# Mutating a minibinder against an Enterococcus LytTR domain protein

The target was an HTH LytTR-type domain-containing protein from Enterococcus, possibly just one domain of the full protein. Its binding site spanned helices, strands and a loop near the C-terminus, with hydrophobic side chains lying among polar and charged ones.

Target sequence: MRIKLFQEDALEEDRTEIYYREMTEQIEKVRQLLEDSVPQLFGLEDGEQVLLSLEEIFYIDTVDKKTFAYLRKQVYQIQGSLTFLESALSKHGFCRISKANIVNIQQIERVKSEANMRLKVVLNNQEELVISRYYRKIFQNYLKKVRGILHD

The starting design was a helical minibinder of 82 residues: SAEEDAALRRLFEELIEELIANKDRLTPWEAEVAFFDIQVTWFKLPDEERAKVSEDLLDRYRKARSEVFERLAREAAEAAGQ

This is the structural model for those sequences.
């Protein structure tokens, strides 16, 4: 990888441009590093992009290969697969809890169970999301690693 | 708000005391739900409120969690005929 740095005093903000022939794991890691420090999600509203506040998002889902962010009164289409968003938003309290859902843990009011041994999260807007059986361990590990003072 | 954050810390502390009080009779499912609810509540606490939780309470939680896990593992082994 060839790197050149240029100082331009007239810039309003720093910028990075990456030119590549094909996406490699190395290029993806560099992009992830730059984005993880200040992740920005844009929603679509009437053909224009609106910057979304991560703390206002309750959850993210995928329907027919389109990705949506759910806020208290608004739903926005956003870009990115759940796989990408799971990684990109991991440091900001977002955790995948099923094949179709990523939840903002800060928006969870409580965890509950139901008679058929289904684990659910109740969100601050009273919506409920099921944690699928496969994702229970993922959810548990996420809680341990990101803020894990309760675990040795 | 600061008042809401303090209420969340008190809830966290109450959840731990409830786990301790019930440790000998929790089913595997009840224990899993209790552990998740405690972990989520801790995750939500700001650092200022986490600092107010006594290390003694956290140590008692860790001990109770280990005792529940060990009891449930032993009971599962006995049910499997080991």
């Amino acid at each position: 990888m060839r790197i050149k740095l240029f100082q331009e005093d007239a810039l309003e903000e720093d910028r990075t441009e990456i030119y590549y022939r094909e996406m490699t794991e190395q290029i993806e890691k560099v992009r992830q590093l730059l984005e993880d420090s200040v992740p920005q999600l844009f929603g679509l509203e009437d053909g224009e992009q609106v910057l979304l506040s991560l703390e206002e998002i309750f959850y993210i889902d995928t329907v027919d290969k389109k990705t949506f962010a759910y806020l208290r009164k608004q739903v926005y289409q956003i870009q990115g697969s759940l796989t990408f968003l799971e990684s990109a938003l991991s440091k900001h309290g977002f955790c995948r809890i099923s094949k179709a859902n990523i939840v903002n843990i800060q928006q969870i009011e409580r965890v509950k169970s139901e008679a058929n041994m289904r684990l659910k999260v109740v969100l601050n807007n009273q919506e409920e999301l099921v944690i699928s059986r496969y994702y229970r361990k993922i959810f548990q590990n996420y809680l341990k690693k990101v803020r894990g003072i309760l675990h040795d | 708000s600061a008042e809401e954050d303090a209420a969340l810390r008190r809830l966290f502390e109450e959840l731990i005391e409830e786990l301790i009080a019930n440790k000998d009779r929790l089913t595997p499912w009840e224990a899993e739900v209790a552990f998740f609810d405690i972990q989520v509540t801790w995750f939500k606490l700001p650092d200022e409120e986490r600092a107010k939780v006594s290390e003694d309470l956290l140590d008692r939680y860790r001990k109770a969690r280990s005792e529940v896990f060990e009891r449930l593992a032993r009971e599962a082994a006995e049910a499997a005929g080991q």

The binder laid its second helix across the site, while its first and fourth helices reached the target's C-terminal loop. Each candidate carried one binder mutation and was compared with the working design, the best sequence up to that point. All structures and binding effects came from computer models, and none was measured.

1. Phe43 to Gln was predicted to bind much worse. On the second helix, the phenylalanine had nestled among the target's Gly93, Ile105, Tyr142, Leu143, Val146 and Arg147. The glutamine variant could not be placed reliably, probably because a polar amide is a poor substitute for a ring in this largely hydrophobic pocket.

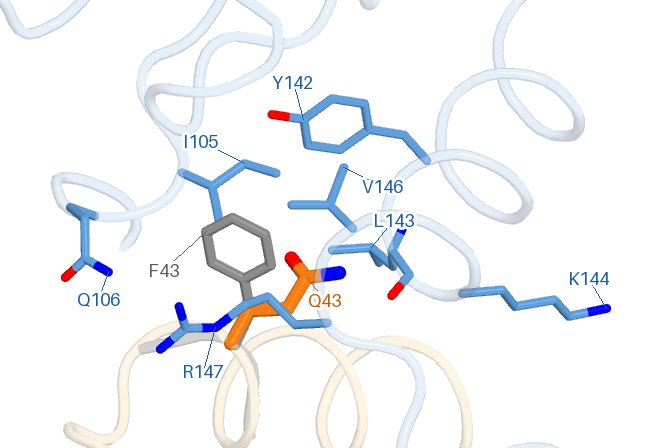
Phe43 (gray) to Gln (orange), overlaid on the earlier pose, with target residues including Ile105, Tyr142 and Leu143 in blue. Dashes in these pictures mark polar contacts in a single prediction; the text counts only contacts that most of the models share.

2. With Phe36 to Trp, computed binding went down sharply. This second-helix phenylalanine had rested against the target's Val111, Leu119, Phe139, Gln140 and Leu143. No dependable binding arrangement emerged for tryptophan, suggesting that its double ring was too bulky for the space.

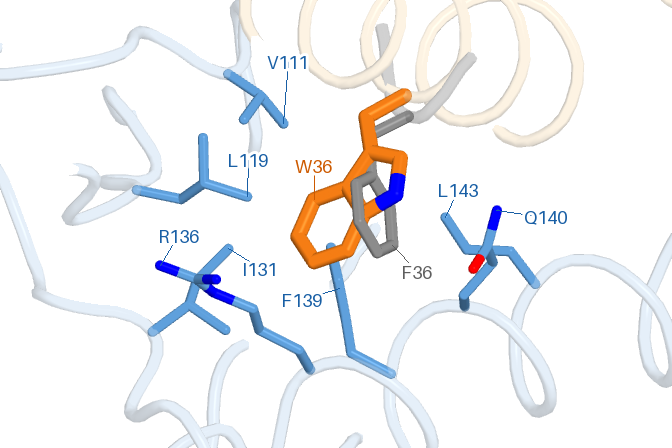
Phe36 to Trp, with the target's Val111, Leu119, Phe139 and Leu143.

3. Leu58 to Trp, in the fourth helix, was predicted to be tolerated, without any gain. Leucine had grazed the target's Leu150, whereas tryptophan leaned on the neighboring Ile149. Meanwhile, the binder's Phe12 lost contact with Leu150, so the two changes may have canceled out. Leucine stayed.

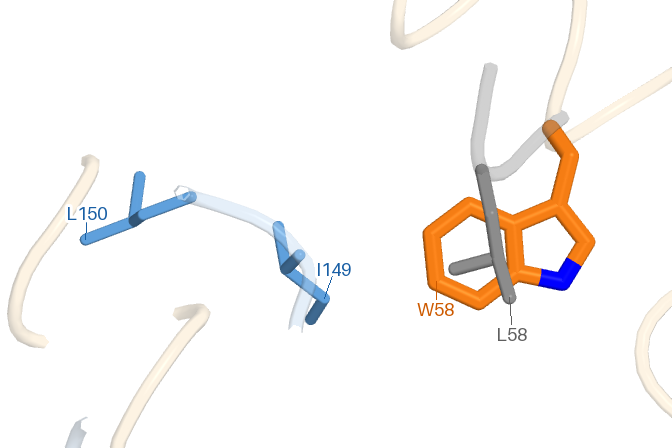
Leu58 to Trp beside the target's Ile149 and Leu150.

4. Trp29 to Ile was predicted to bind better and became the working design. This second-helix position kept its contacts with the target's Ser113, Met117 and Leu119, but gave up Arg118, Arg136 and a hydrogen bond to Ser113. The binder's Glu32 now reached Leu119, so the smaller hydrophobic side chain may have let its neighbors settle more closely.

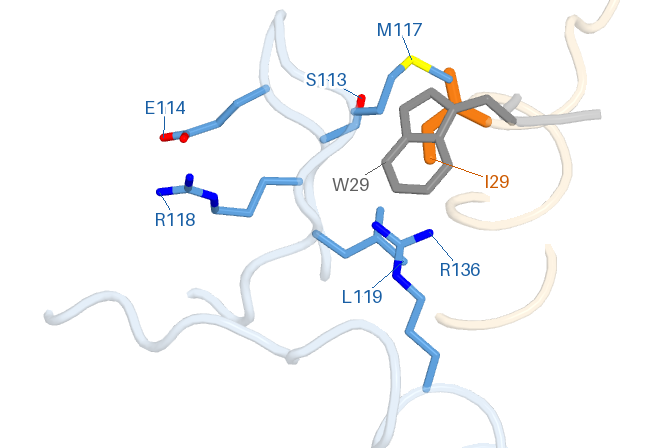
Trp29 to Ile, with the target's Ser113, Met117, Leu119 and Arg136.

5. Phe69 to Tyr left computed binding about level and was not kept. The fourth-helix phenylalanine had no consistent contact with the target, and tyrosine only brushed the target's Gln140, apparently too lightly to matter.

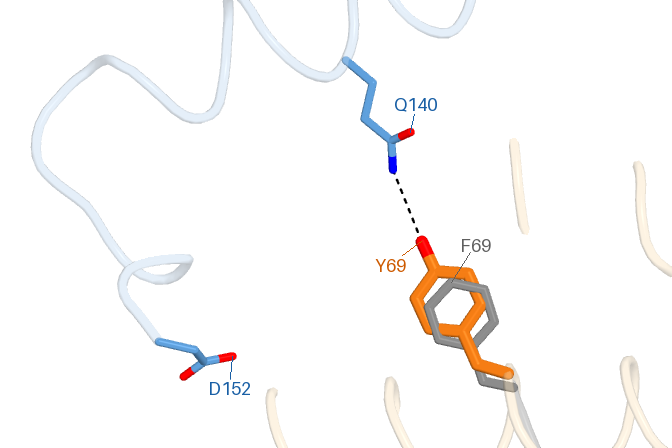
Phe69 to Tyr, with the target's Gln140 and Asp152.

6. Asp47 to Glu, in the third helix, was predicted to be harmless but no better, so aspartate remained. It had formed a salt bridge with the target's Arg147, which the longer glutamate did not maintain. That charge pair therefore seemed to contribute little.

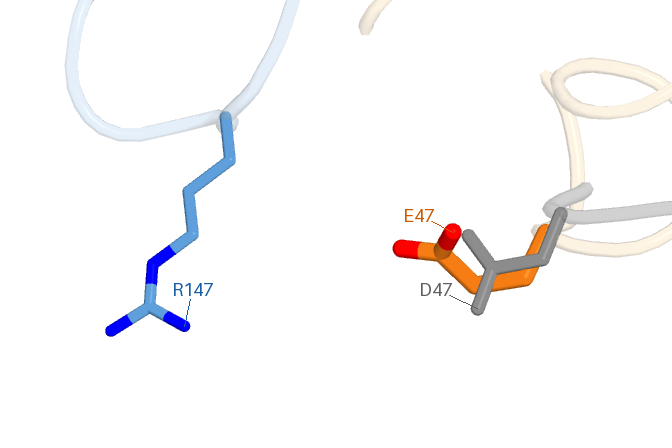
Asp47 to Glu near the target's Arg147.

7. Asp37 to Tyr was predicted to be severely damaging. From the second helix, aspartate had touched the target's Arg110 and hydrogen bonded to the backbone of Val111. Tyrosine kept only the Arg110 contact, and the binder's Phe43 also parted from the target's Tyr142. A large ring probably could not supply the short polar link that suited this spot.

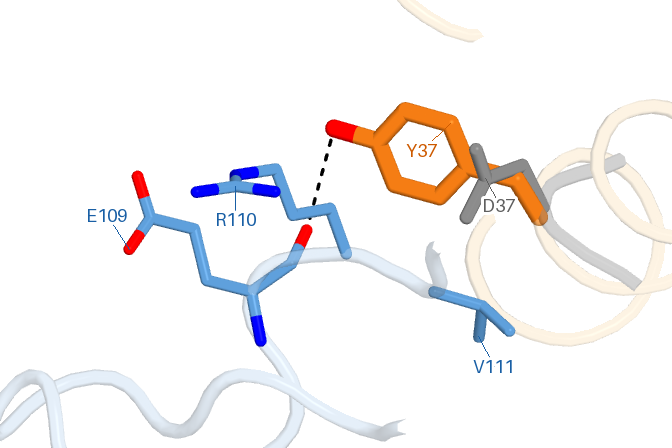
Asp37 to Tyr alongside the target's Glu109, Arg110 and Val111.

8. Computed binding went up with Phe35 to Asp, which joined Ile29 in the working design. This second-helix phenylalanine had no lasting target contact, and aspartate only skimmed the target's His151. Removing an unused hydrophobic ring may have helped, but the contacts do not explain the gain.

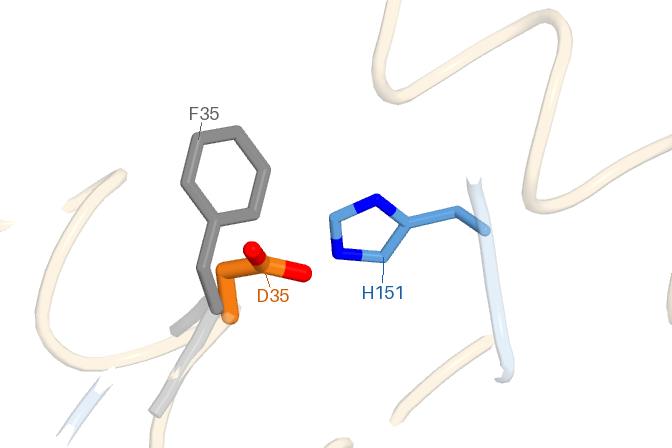
Phe35 to Asp near the target's His151.

9. Arg62 to Lys made little difference to predicted binding and was set aside. The fourth-helix arginine had hydrogen bonded to the backbone of the target's Leu150, while lysine lay against that residue instead. The two interactions appeared roughly interchangeable.

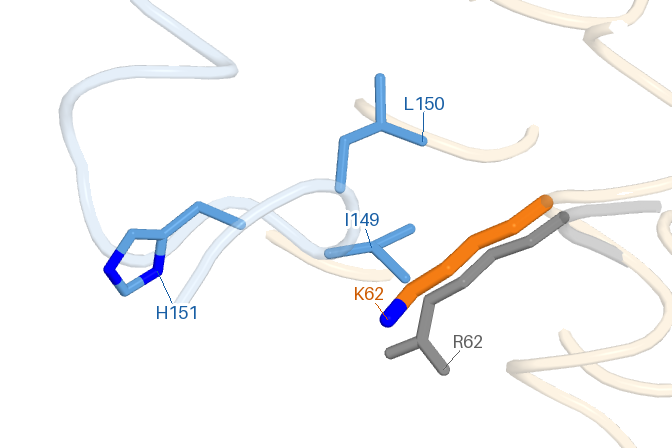
Arg62 to Lys, with the target's Ile149, Leu150 and His151.

10. The candidate carrying Phe36 to Tyr was predicted to bind worse. Tyrosine met the same target residues as phenylalanine, but the binder's Val33, Asp37 and Phe43 lost their packing against the target's Ser113, Val111 and Leu143, respectively. Accommodating the hydroxyl may have nudged the helix, consistent with the tight fit suggested by tryptophan.

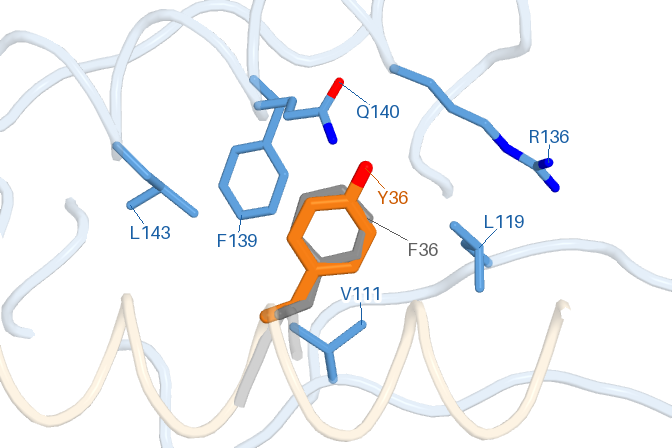
Phe36 to Tyr among the target's Val111, Leu119, Phe139 and Leu143.

11. Arg65 to Leu was predicted to be neutral, leaving the working design unchanged. On the fourth helix, arginine had packed against the target's His151 and hydrogen bonded to it. Leucine hardly reached that histidine, implying that the bond was dispensable.

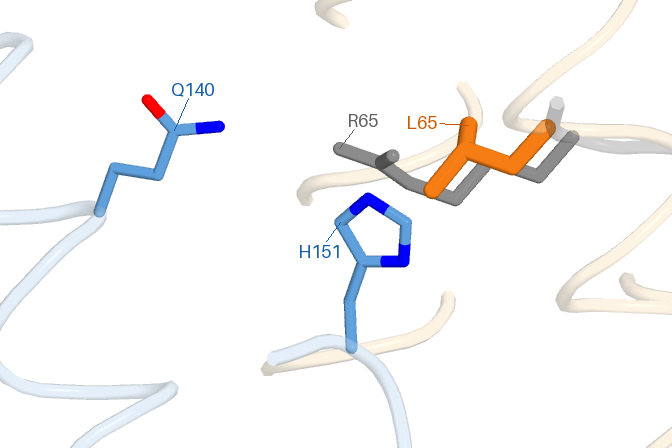
Arg65 to Leu, with the target's Gln140 and His151.

12. Glu32 to Lys sent computed binding far down. The second-helix glutamate had rested on the target's Leu119 and formed a salt bridge with Arg136. The lysine variant had no trustworthy placement, plausibly because it replaced that attraction with repulsion between positive charges.

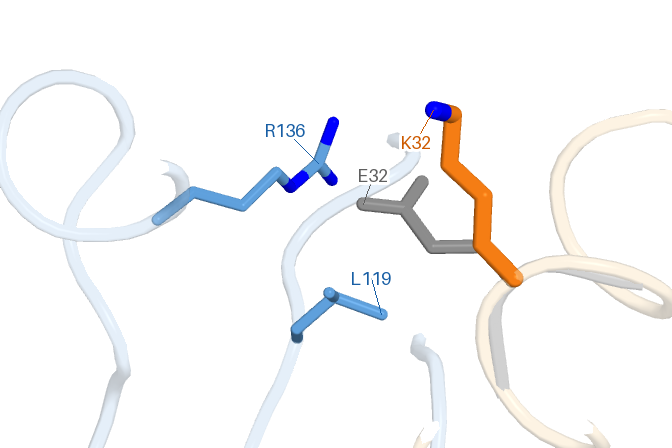
Glu32 to Lys, overlaid on the earlier pose, with the target's Leu119 and Arg136.

13. Lys44 to Glu was predicted to be very harmful. This second-helix lysine had lain along the target's Ile105 and Gln106 and hydrogen bonded to the backbone of Ile108. With glutamate, the binder adopted a different pose and formed a salt bridge with the target's Arg133. Glutamate cannot donate lysine's hydrogen bond, which may explain the shift.

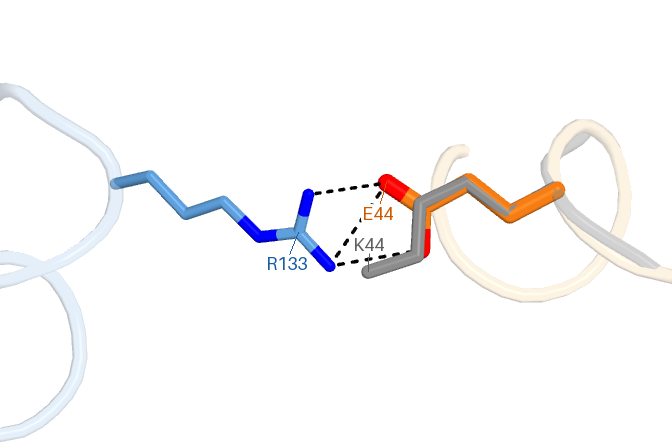
Lys44 to Glu, with the old binder overlaid on the new pose near the target's Arg133.

14. Asp37 to Asn was predicted to be advantageous and was carried forward with Ile29 and Asp35. Asparagine preserved both the packing and the backbone hydrogen bond with the target's Val111, although contact with Arg110 disappeared. A neutral amide may be easier to bury against a backbone than a charged carboxylate, and unlike tyrosine it retains aspartate's size.

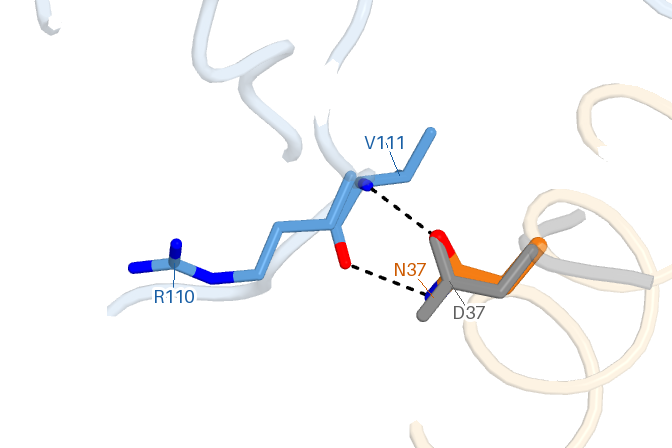
Asp37 to Asn beside the target's Arg110 and Val111.

15. Computed binding held steady with Arg65 to Ser, which was not adopted. Arginine had by now been resting on the target's Leu150, and serine lost that contact. The binder's Trp42 and Arg62 picked up interactions with Leu150, while its Phe12 and Tyr61 let go of the target's Ile149. The loop seemed to allow several comparable arrangements.

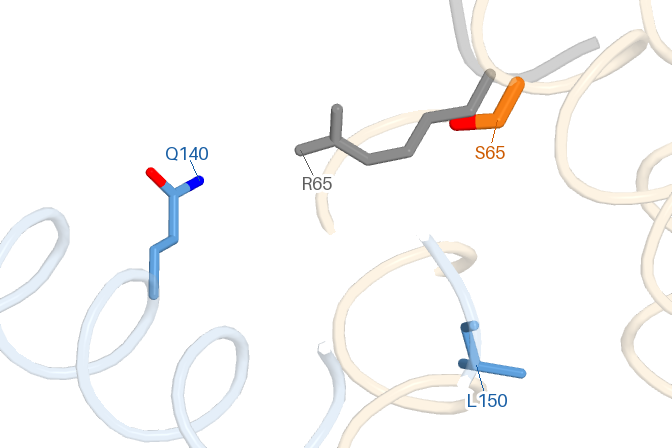
Arg65 to Ser, with the target's Gln140 and Leu150.

16. Asp47 to Trp was predicted to be tolerated but offered no advantage. Aspartate made only glancing contact with the target's Arg147 in this working design, and tryptophan found no stable partner. As with glutamate, the position appeared peripheral, and aspartate stayed.

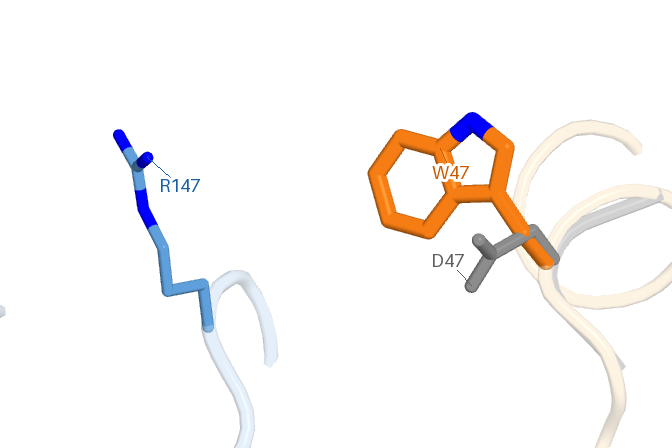
Asp47 to Trp near the target's Arg147.

17. Leu19 to Phe, in the first helix, was predicted to bind about equally well and was left out. Neither side chain engaged the target consistently, which probably explains why the extra bulk had so little effect.

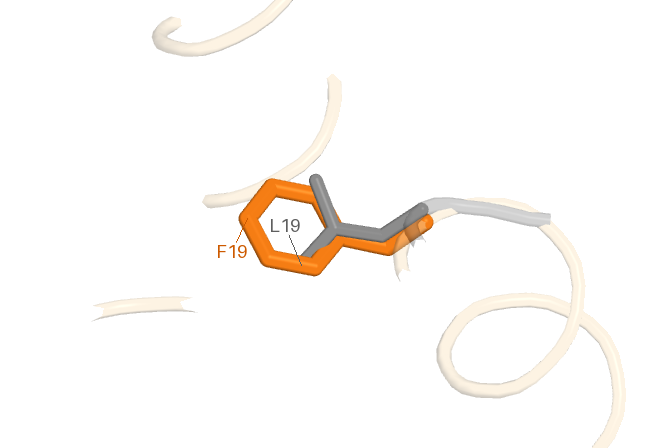
Leu19 to Phe, with no target residue close enough to draw.

18. Arg62 to Lys, now tried with Asn37 present, left computed binding essentially unchanged. Arginine's hydrogen bond had gone to the backbone of the target's Ile149 this time, and lysine again traded a bond for packing against Leu150. The exchange still looked even, and arginine remained.

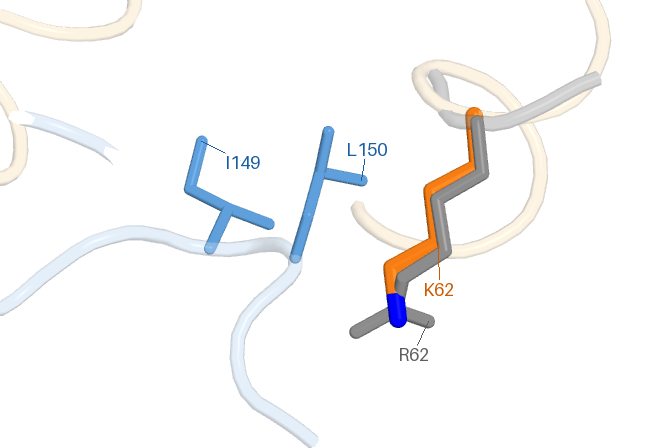
Arg62 to Lys beside the target's Ile149 and Leu150.

19. Glu32 to Trp was predicted to be harmful. Tryptophan lay against the target's Arg136 and Gln140 but gave up the Arg136 salt bridge and the Leu119 contact. The binder's Ile29 also lost touch with the target's Ser113. Together with the lysine result, this suggested a preference for negative charge here.

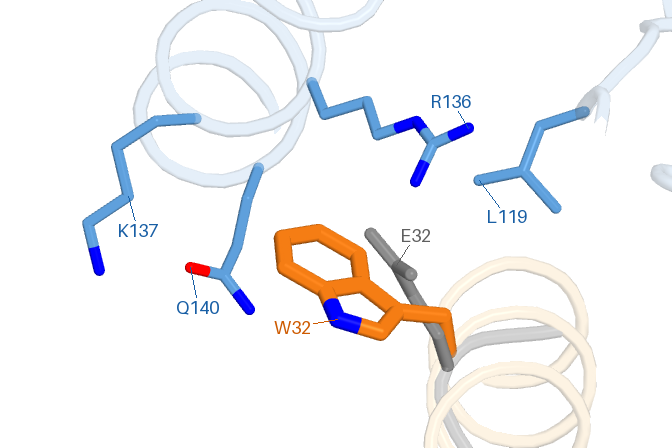
Glu32 to Trp, with the target's Leu119, Arg136, Lys137 and Gln140.

The best design overall was candidate 14, combining Trp29 to Ile, Phe35 to Asp and Asp37 to Asn. It was predicted to bind far better than the starting design, and its interface was modeled with confidence.

Final sequence: SAEEDAALRRLFEELIEELIANKDRLTPIEAEVADFNIQVTWFKLPDEERAKVSEDLLDRYRKARSEVFERLAREAAEAAGQ

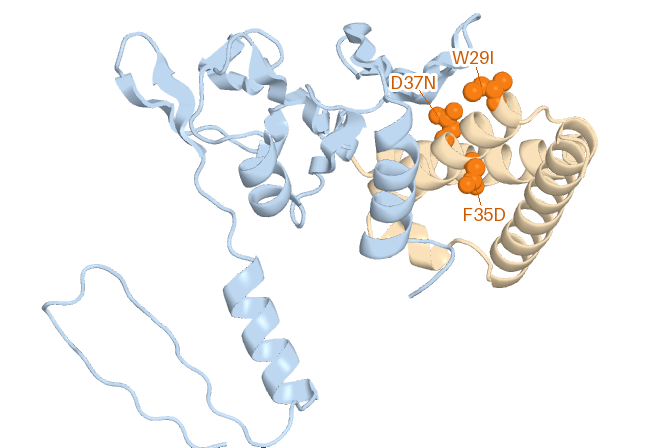
The final complex, with the target in pale blue, the binder in pale orange and the side chains that differ from the start as orange spheres.

For this target, the predictions favored an interface carried by the binder's second helix. Phe36 and Phe43 filled hydrophobic sites around the target's Leu143, while Ile29 suited the patch at the target's Met117 and Leu119 better than tryptophan did. Polar partners accompanied them: Glu32 paired with the target's Arg136, and Asn37 and Lys44 hydrogen bonded to the target's backbone at Val111 and Ile108. At binder position 35, aspartate was preferred to phenylalanine despite making little contact.

The predictions argued against enlarging the ring at binder position 36, replacing the ring at 43 with a polar amide, putting bulky aromatics at 32 or 37, and reversing the charge at 32 or 44. The mutations tried outside the second helix, at positions 19, 47, 58, 62, 65 and 69, left computed binding about where it was.